Recognizing a strand and a helix on a Nakamurella acetyltransferase

A protein surface that mixes exposed backbone, nonpolar rings and charged side chains poses a double problem: a partner must cover the nonpolar parts while replacing the hydrogen bonds that polar groups make with water. Here the surface belongs to a predicted GNAT superfamily acetyltransferase from Nakamurella, and the partner is a 65-residue, three-helix minibinder. All structures and binding effects come from a prediction model's assessment of the interface, not from measurement.

Target sequence: MLWSTTQSHPDAARRTIRDPLRAALSPGCVTIPDMTGSKGEHVIEHLEAQRRFRLSVDGAEAAVLDYLERPGVRDVTHTYADPRFRGTGAASELVQRVFDDTRARGLKIVPSCPYIPVWVSRHPDEKDLIAR

Starting binder: MDIDDLSKEEQEEFDKIKDYLVREHREGGLSKKELYKKMKEKLKSWKGNPEAALYFFKNWLKFLD

This is the structural model for those sequences.
């Protein structure tokens, strides 16, 4: 049983992912998980001690949001997206989760970083969460 | 335009210019239109993506008291 399941092959799902050595043998090509080829697992973590939200795709950090806590608000100071995930919507997905979490906690957003105002212009239903 | 049109370094530089201009607005009584013109002028010599930065600044001004 264990030996036949030796999927000691440590992760069957991961074994369908390209062998790193093989990727190195593909000149001019870096094998990176991308949104178009594999649906990749999206994981959003709220690192409360660091006042940070992080979105990862298959373990690769695709987007990060930093904030400061003040009475009644989250002051969003930085939003970063990894260029390898350009056009995937990772930053937008992360910001949506931040707004949802902030609303659920009865807090407001101060839009100190440059991305939040642009994002809100595209999501006008969320404008009420912006602190004045 | 999207956040990935500005690098981390460009965002940090944008933030410094923004903080300076916000102080001018609050202490010097500059209008939002004057702030936009000043940001546009400061971005003329910028090596980054000034079109994206100006777009972000324009949208950000909508939330400035």
């Amino acid at each position: 049983m264990l030996w036949s399941t030796t999927q000691s092959h440590p992760d069957a799902a991961r074994r369908t992912i390209r062998d790193p050595l093989r990727a190195a043998l593909s000149p001019g090509c870096v094998t990176i998980p991308d949104m178009t080829g594999s649906k990749g697992e999206h994981v959003i973590e709220h690192l409360e001690a660091q006042r940070r939200f992080r979105l990862s795709v298959d373990g690769a950090e695709a987007a990060v949001l930093d904030y400061l806590e003040r009475p009644g608000v989250r002051d969003v100071t930085h939003t970063y997206a990894d260029p390898r995930f350009r056009g995937t919507g990772a930053a937008s997905e992360l910001v949506q989760r931040v707004f949802d979490d902030t609303r659920a906690r009865g807090l407001k957003i101060v839009p100190s970083c440059p991305y939040i105002p642009v994002w809100v212009s595209r999501h006008p239903d969320e404008k009420d969460l912006i602190a004045r | 335009m999207d956040i990935d049109d500005l690098s981390k370094e460009e965002q940090e530089e944008f933030d410094k210019i923004k903080d300076y201009l916000v102080r001018e607005h609050r202490e010097g009584g500059l209008s939002k239109k004057e702030l936009y013109k000043k940001m546009k002028e400061k971005l003329k010599s910028w090596k980054g993506n000034p079109e994206a930065a100006l777009y972000f600044f324009k949208n950000w001004l909508k939330f400035l008291d």

Each round modifies the reference, the best design so far. The starting binder is the first reference, and since it cannot be placed reliably on the target, its contacts are unknown.

Round 1 makes the substitutions E12L in the binder's first helix and N59T in its third. Predicted binding is essentially unchanged, the placement remains uncertain, and the reference stays.

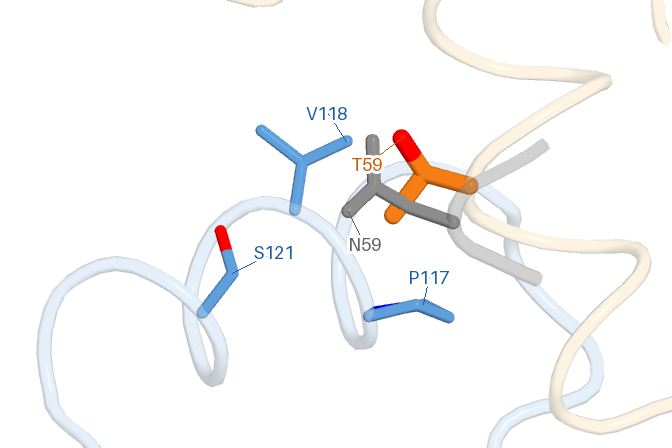
N59T near target Pro117, Val118 and Ser121, with the old side chain gray, the new one orange and target residues blue. Throughout, dashed lines are the polar contacts of just the one model drawn; the text follows the consensus of the predictions, so the two can differ.

Round 2 combines I3R and D65E near the ends with F14V and F56L in the first and third helices. The variant comes out behind in the prediction. Losing two aromatic rings may cost packing surface, but there is no dependable pose to check.

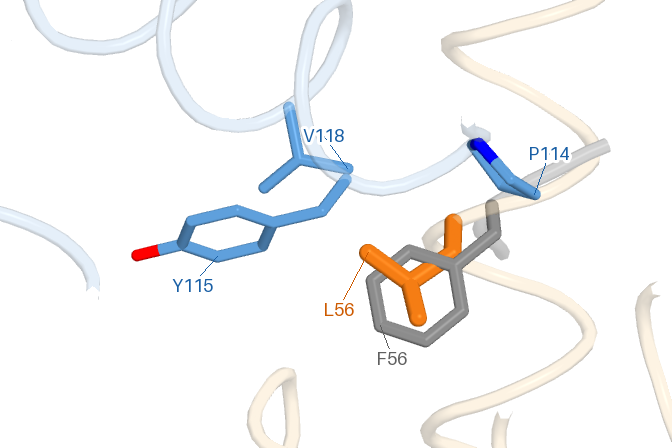
F56L beside target Pro114, Tyr115 and Val118.

Round 3 tries I3L, K18D in the first helix, and Y55I and F56V in the third. Predicted binding is weaker. With the placement still unresolved, the charge reversal cannot be separated from the loss of rings.

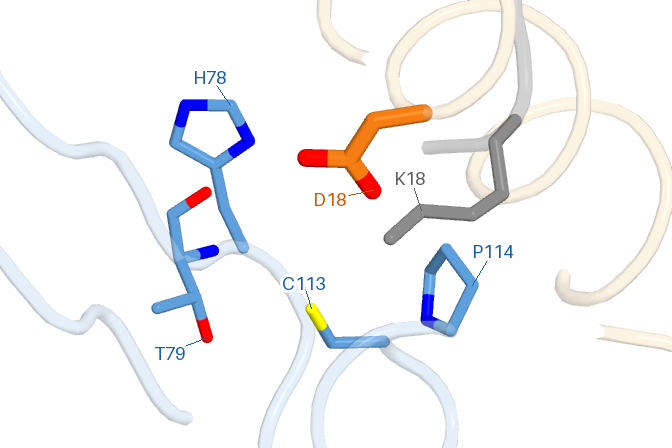
K18D in a superposition, with target His78, Thr79, Cys113 and Pro114.

Round 4 puts K8V and Q11M in the first helix and F63Q in the third. This design falls behind in the prediction, again without trustworthy contacts to explain why.

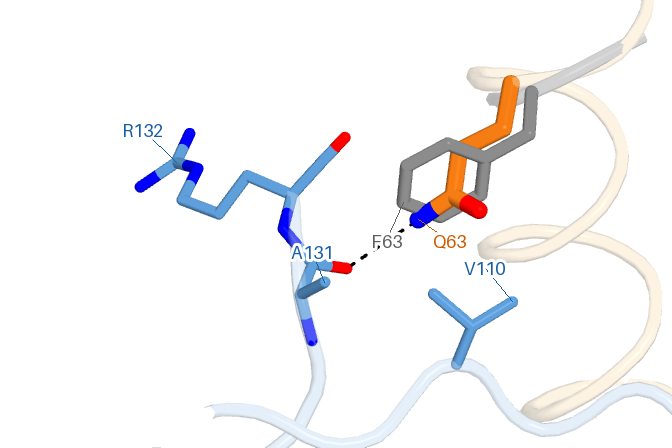
F63Q in a superposition, with target Val110, Ala131 and Arg132.

Round 5 alters the N-terminal loop with M1P and D4E. Predicted binding is stronger, and the variant becomes the reference. A defined pose emerges: binder Pro1 makes a backbone hydrogen bond to target Arg122, while binder Glu4 rests against target Ala81 and Arg86, with a backbone hydrogen bond to the latter. Glutamate's extra methylene may provide useful reach, although the substitutions are not tested separately.

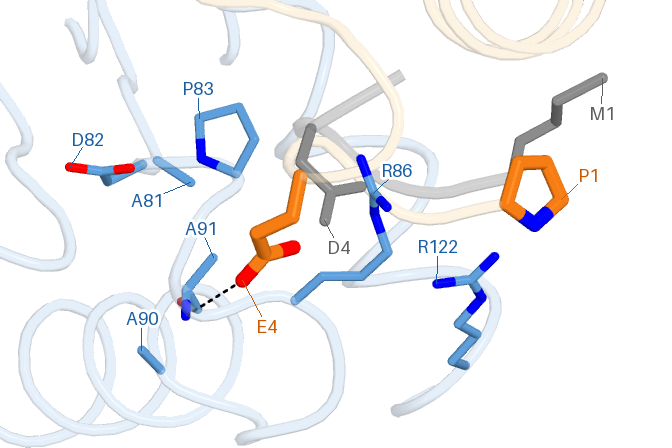
D4E and M1P with target Ala81, Arg86, Ala90 and Arg122.

Round 6 introduces L6F, K18R and F63Y. The binder's loop residue Leu6 grazes target Pro83, its Lys18 lies on target Pro114 and bonds to the Ser112 backbone, and its Phe63 covers target Pro111, Pro117 and Ile130. The variant comes out far ahead in the prediction and takes over as reference. Binder Phe6 and Tyr63 keep their predecessors' contacts. Binder Arg18 bonds to the target backbone at both Thr77 and Ser112, and binder Phe57 now meets target Pro114. A guanidinium group can bridge separate carbonyls, which plausibly contributes to the shared gain.

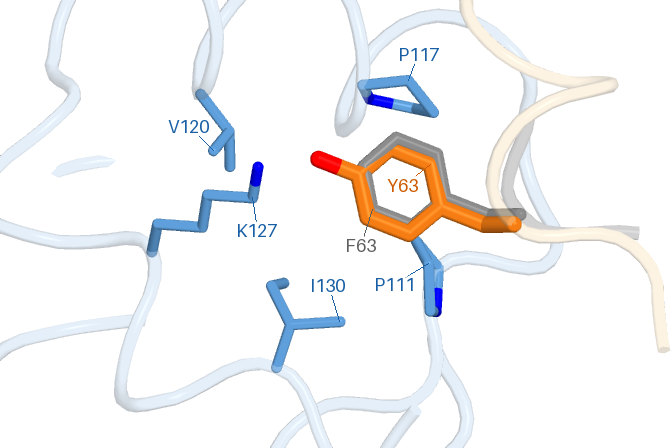
F63Y with target Pro111, Pro117 and Ile130.

Round 7 tests D15Y and D65Q. Binder Asp15, in the first helix, hydrogen-bonds to target His78, and binder Asp65 brushes target Arg132. The prediction is about level, so the reference holds. Binder Tyr15 packs against target His78, Tyr80, Cys113 and Pro114 and bonds to the Thr79 backbone, while binder Gln65 bonds to the target's Arg132 backbone. Contacts lost at binder Ile3, Lys8 and Asn59 may offset these additions.

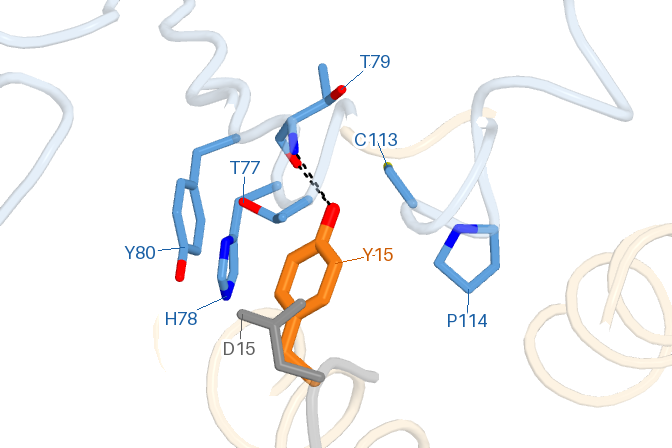
D15Y with target His78, Thr79, Tyr80, Cys113 and Pro114.

Round 8 makes I3M, L43V and L64V. Binder Ile3 sits against target Thr79, Ala81 and Tyr115, whereas neither leucine has a lasting target contact. Predicted binding weakens. Binder Met3 reaches further, to target Tyr80 and Ala91, but binder Phe57 leaves target Pro114 and binder Trp60 loses its bond to the Pro111 backbone. The smaller valines may support the third helix less well.

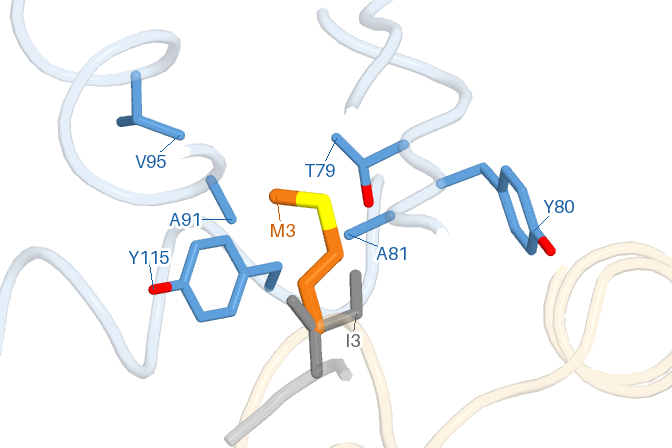
I3M with target Thr79, Tyr80, Ala81, Ala91 and Tyr115.

Round 9 brings F6L, K8A, R26F and F57W. Binder Phe6 skims target Pro83, Lys8 leans on target Tyr80, Phe57 lies on target Pro114, and Arg26 has no regular partner. The variant ends far behind in the prediction. No reliable pose survives; crowding by the larger tryptophan is one of several possible causes.

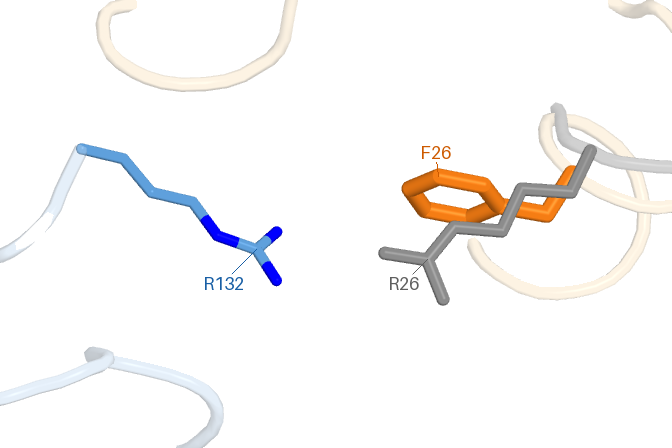
R26F in a superposition, with target Arg132.

Round 10 reverts two loop residues with E4D and F6L, replacing the glutamate against target Ala81 and Arg86 and the ring near target Pro83. Predicted binding is much weaker. Binder Asp4 forms a salt bridge with target Arg86 but no longer touches Ala81, and binder Ile3 and Gln11 also lose hold of that alanine. The shorter side chains may seat the loop differently, at a cost the salt bridge does not repay.

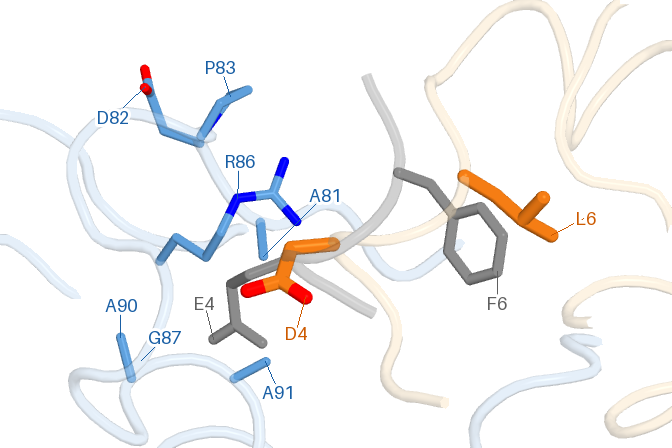
E4D and F6L with target Ala81, Pro83 and Arg86.

Round 11 applies E4I, D15E and D65E to the binder acids that meet target Ala81 and Arg86, His78, and Arg132, respectively. The prediction puts it far behind, with no settled pose. Two substitutions conserve charge, so suspicion falls on the branched, nonpolar isoleucine beside target Arg86.

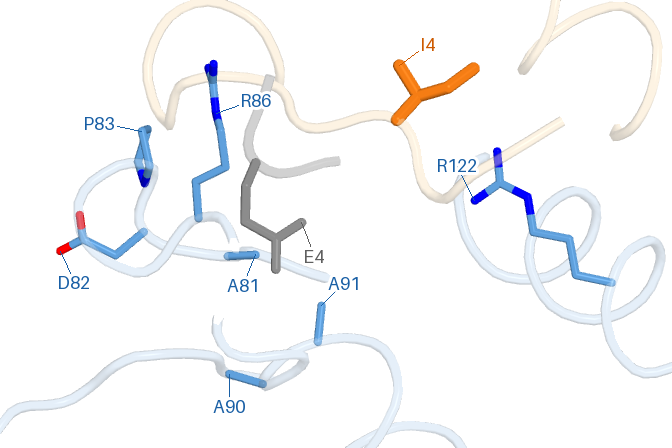
E4I in a superposition, with target Ala81, Arg86 and Ala90.

Round 12 pairs K8Q with F56K. Binder Lys8 touches target Tyr80, and binder Phe56 covers target Pro114, Tyr115 and Val118. Predicted binding is far weaker, and the placement becomes uncertain. Burying a charge on that nonpolar patch is probably costly, and the earlier variants lacking this ring also fared poorly.

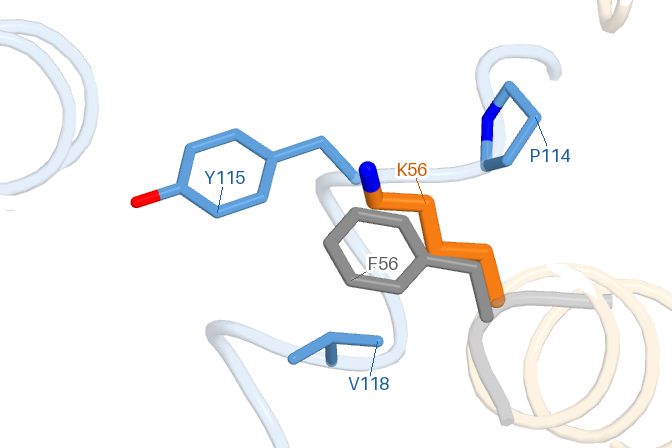
F56K in a superposition, with target Pro114, Tyr115 and Val118.

Round 13 combines P1M, F6L, S45E and L64Y. Binder Pro1 bonds to target Arg122 and Phe6 lightly touches target Pro83, while Ser45 and Leu64 make no persistent contact. The result trails far behind in the prediction. Binder Met1 keeps the backbone bond, but Ile3 and Gln11 lose target Ala81 and Asp15 loses target His78. F6L has now accompanied three large setbacks, hinting that the ring braces the binder's loop.

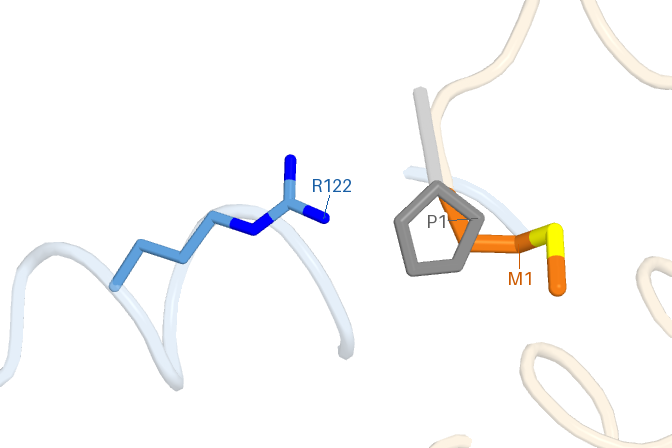
P1M beside target Arg122.

Round 14 joins E4I to Y63E, replacing the binder's glutamate at target Ala81 and Arg86 and its ring over target Pro111, Pro117 and Ile130. Predicted binding is again much weaker, and the pose is unreliable. Either mismatch could be responsible: a hydrocarbon facing arginine or a carboxylate facing nonpolar residues.

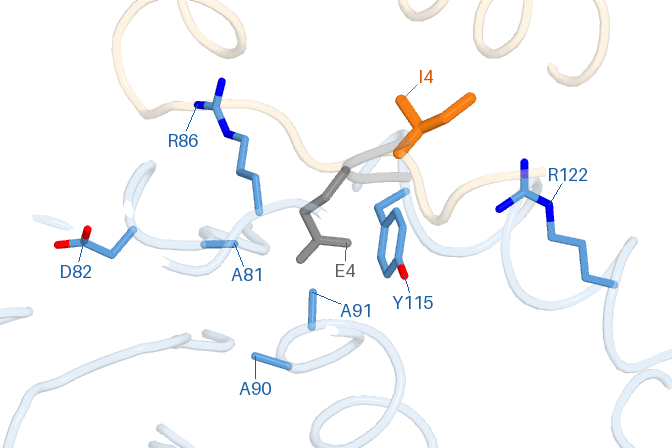
E4I with target Ala81, Arg86 and Ala90.

Round 15 exchanges acid and amide through E4Q and Q11E. Binder Glu4 lies against target Ala81 and Arg86, and binder Gln11 packs on target Tyr80 and bonds to the Ala81 backbone. The variant comes out far behind in the prediction and cannot be placed with confidence. Net charge is conserved, so its location probably matters: the acid leaves the arginine, and position 11 loses a hydrogen-bond donor.

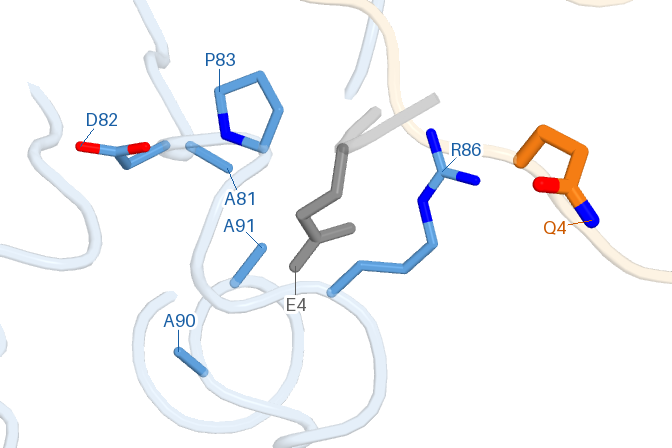
E4Q in a superposition, with target Ala81, Pro83 and Arg86.

Round 16 makes I3M, D15Y, M39A and N59E. Binder Ile3 contacts target Thr79, Ala81 and Tyr115, Asp15 bonds to target His78, and Asn59 lies on target Pro117 and Val118; Met39, in the second helix, has no steady partner. Predicted binding is stronger, and this becomes the reference. Binder Tyr15 covers target His78, Tyr80 and Cys113 and bonds to the Thr79 backbone. Binder Met3 retains target Thr79 and Tyr115, and binder Glu59 only Val118. The loop gains contacts, from binder Asp2 to target Tyr115 and from binder Glu4 to target Phe85 and the Ala90 backbone. Neither I3M nor D15Y brought a gain in earlier company, so the benefit may depend on the combination.

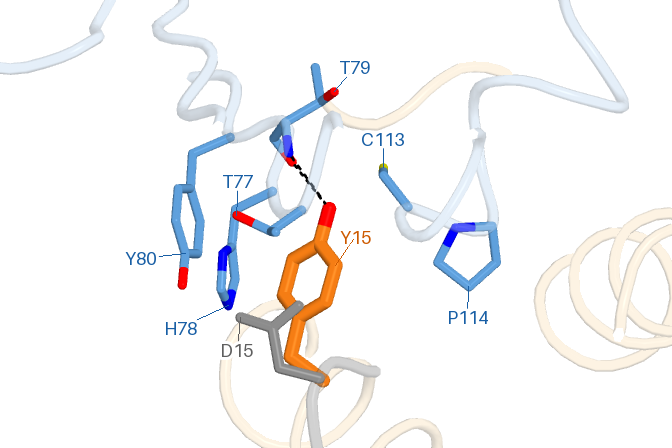
D15Y with target His78, Thr79, Tyr80 and Cys113.

The round 16 design is the best overall, far ahead of the start in the prediction and with a confidently modelled interface. It carries M1P, I3M, D4E, L6F, D15Y, K18R, M39A, N59E and F63Y.

Final binder: PDMEDFSKEEQEEFYKIRDYLVREHREGGLSKKELYKKAKEKLKSWKGNPEAALYFFKEWLKYLD

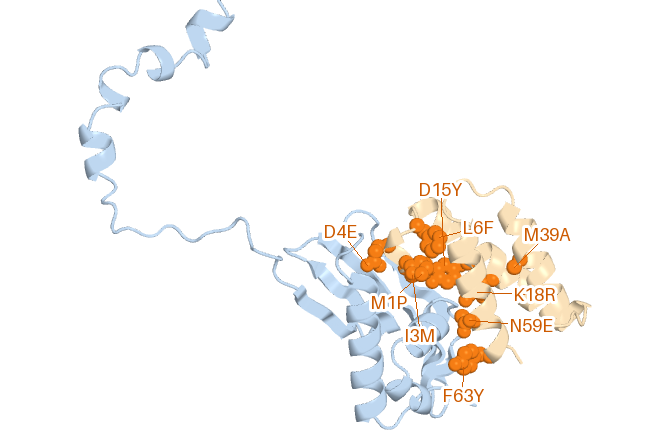
The final complex, with the target pale blue, the binder pale orange and side chains that differ from the start as orange spheres.

For this target, the predictions favor an aromatic binder face, made of Phe14, Tyr55, Phe56, Phe57, Trp60 and Tyr63, over the target's Pro111, Pro114, Tyr115, Pro117, Val118 and Ile130. They favor hydrogen-bond donors at binder Gln11, Tyr15, Arg18 and Trp60, facing the exposed backbone of the target's Thr77 to Ala81 strand and of Pro111 and Ser112. The binder's N-terminal loop does best with Asp2 pairing with target Arg122, a nonpolar residue at 3, glutamate at 4 beside target Arg86, and phenylalanine at 6. The changes to avoid, though seen only in combinations, are replacing binder Glu4, shrinking Phe6, making position 11 acidic and removing the rings at 56 and 63.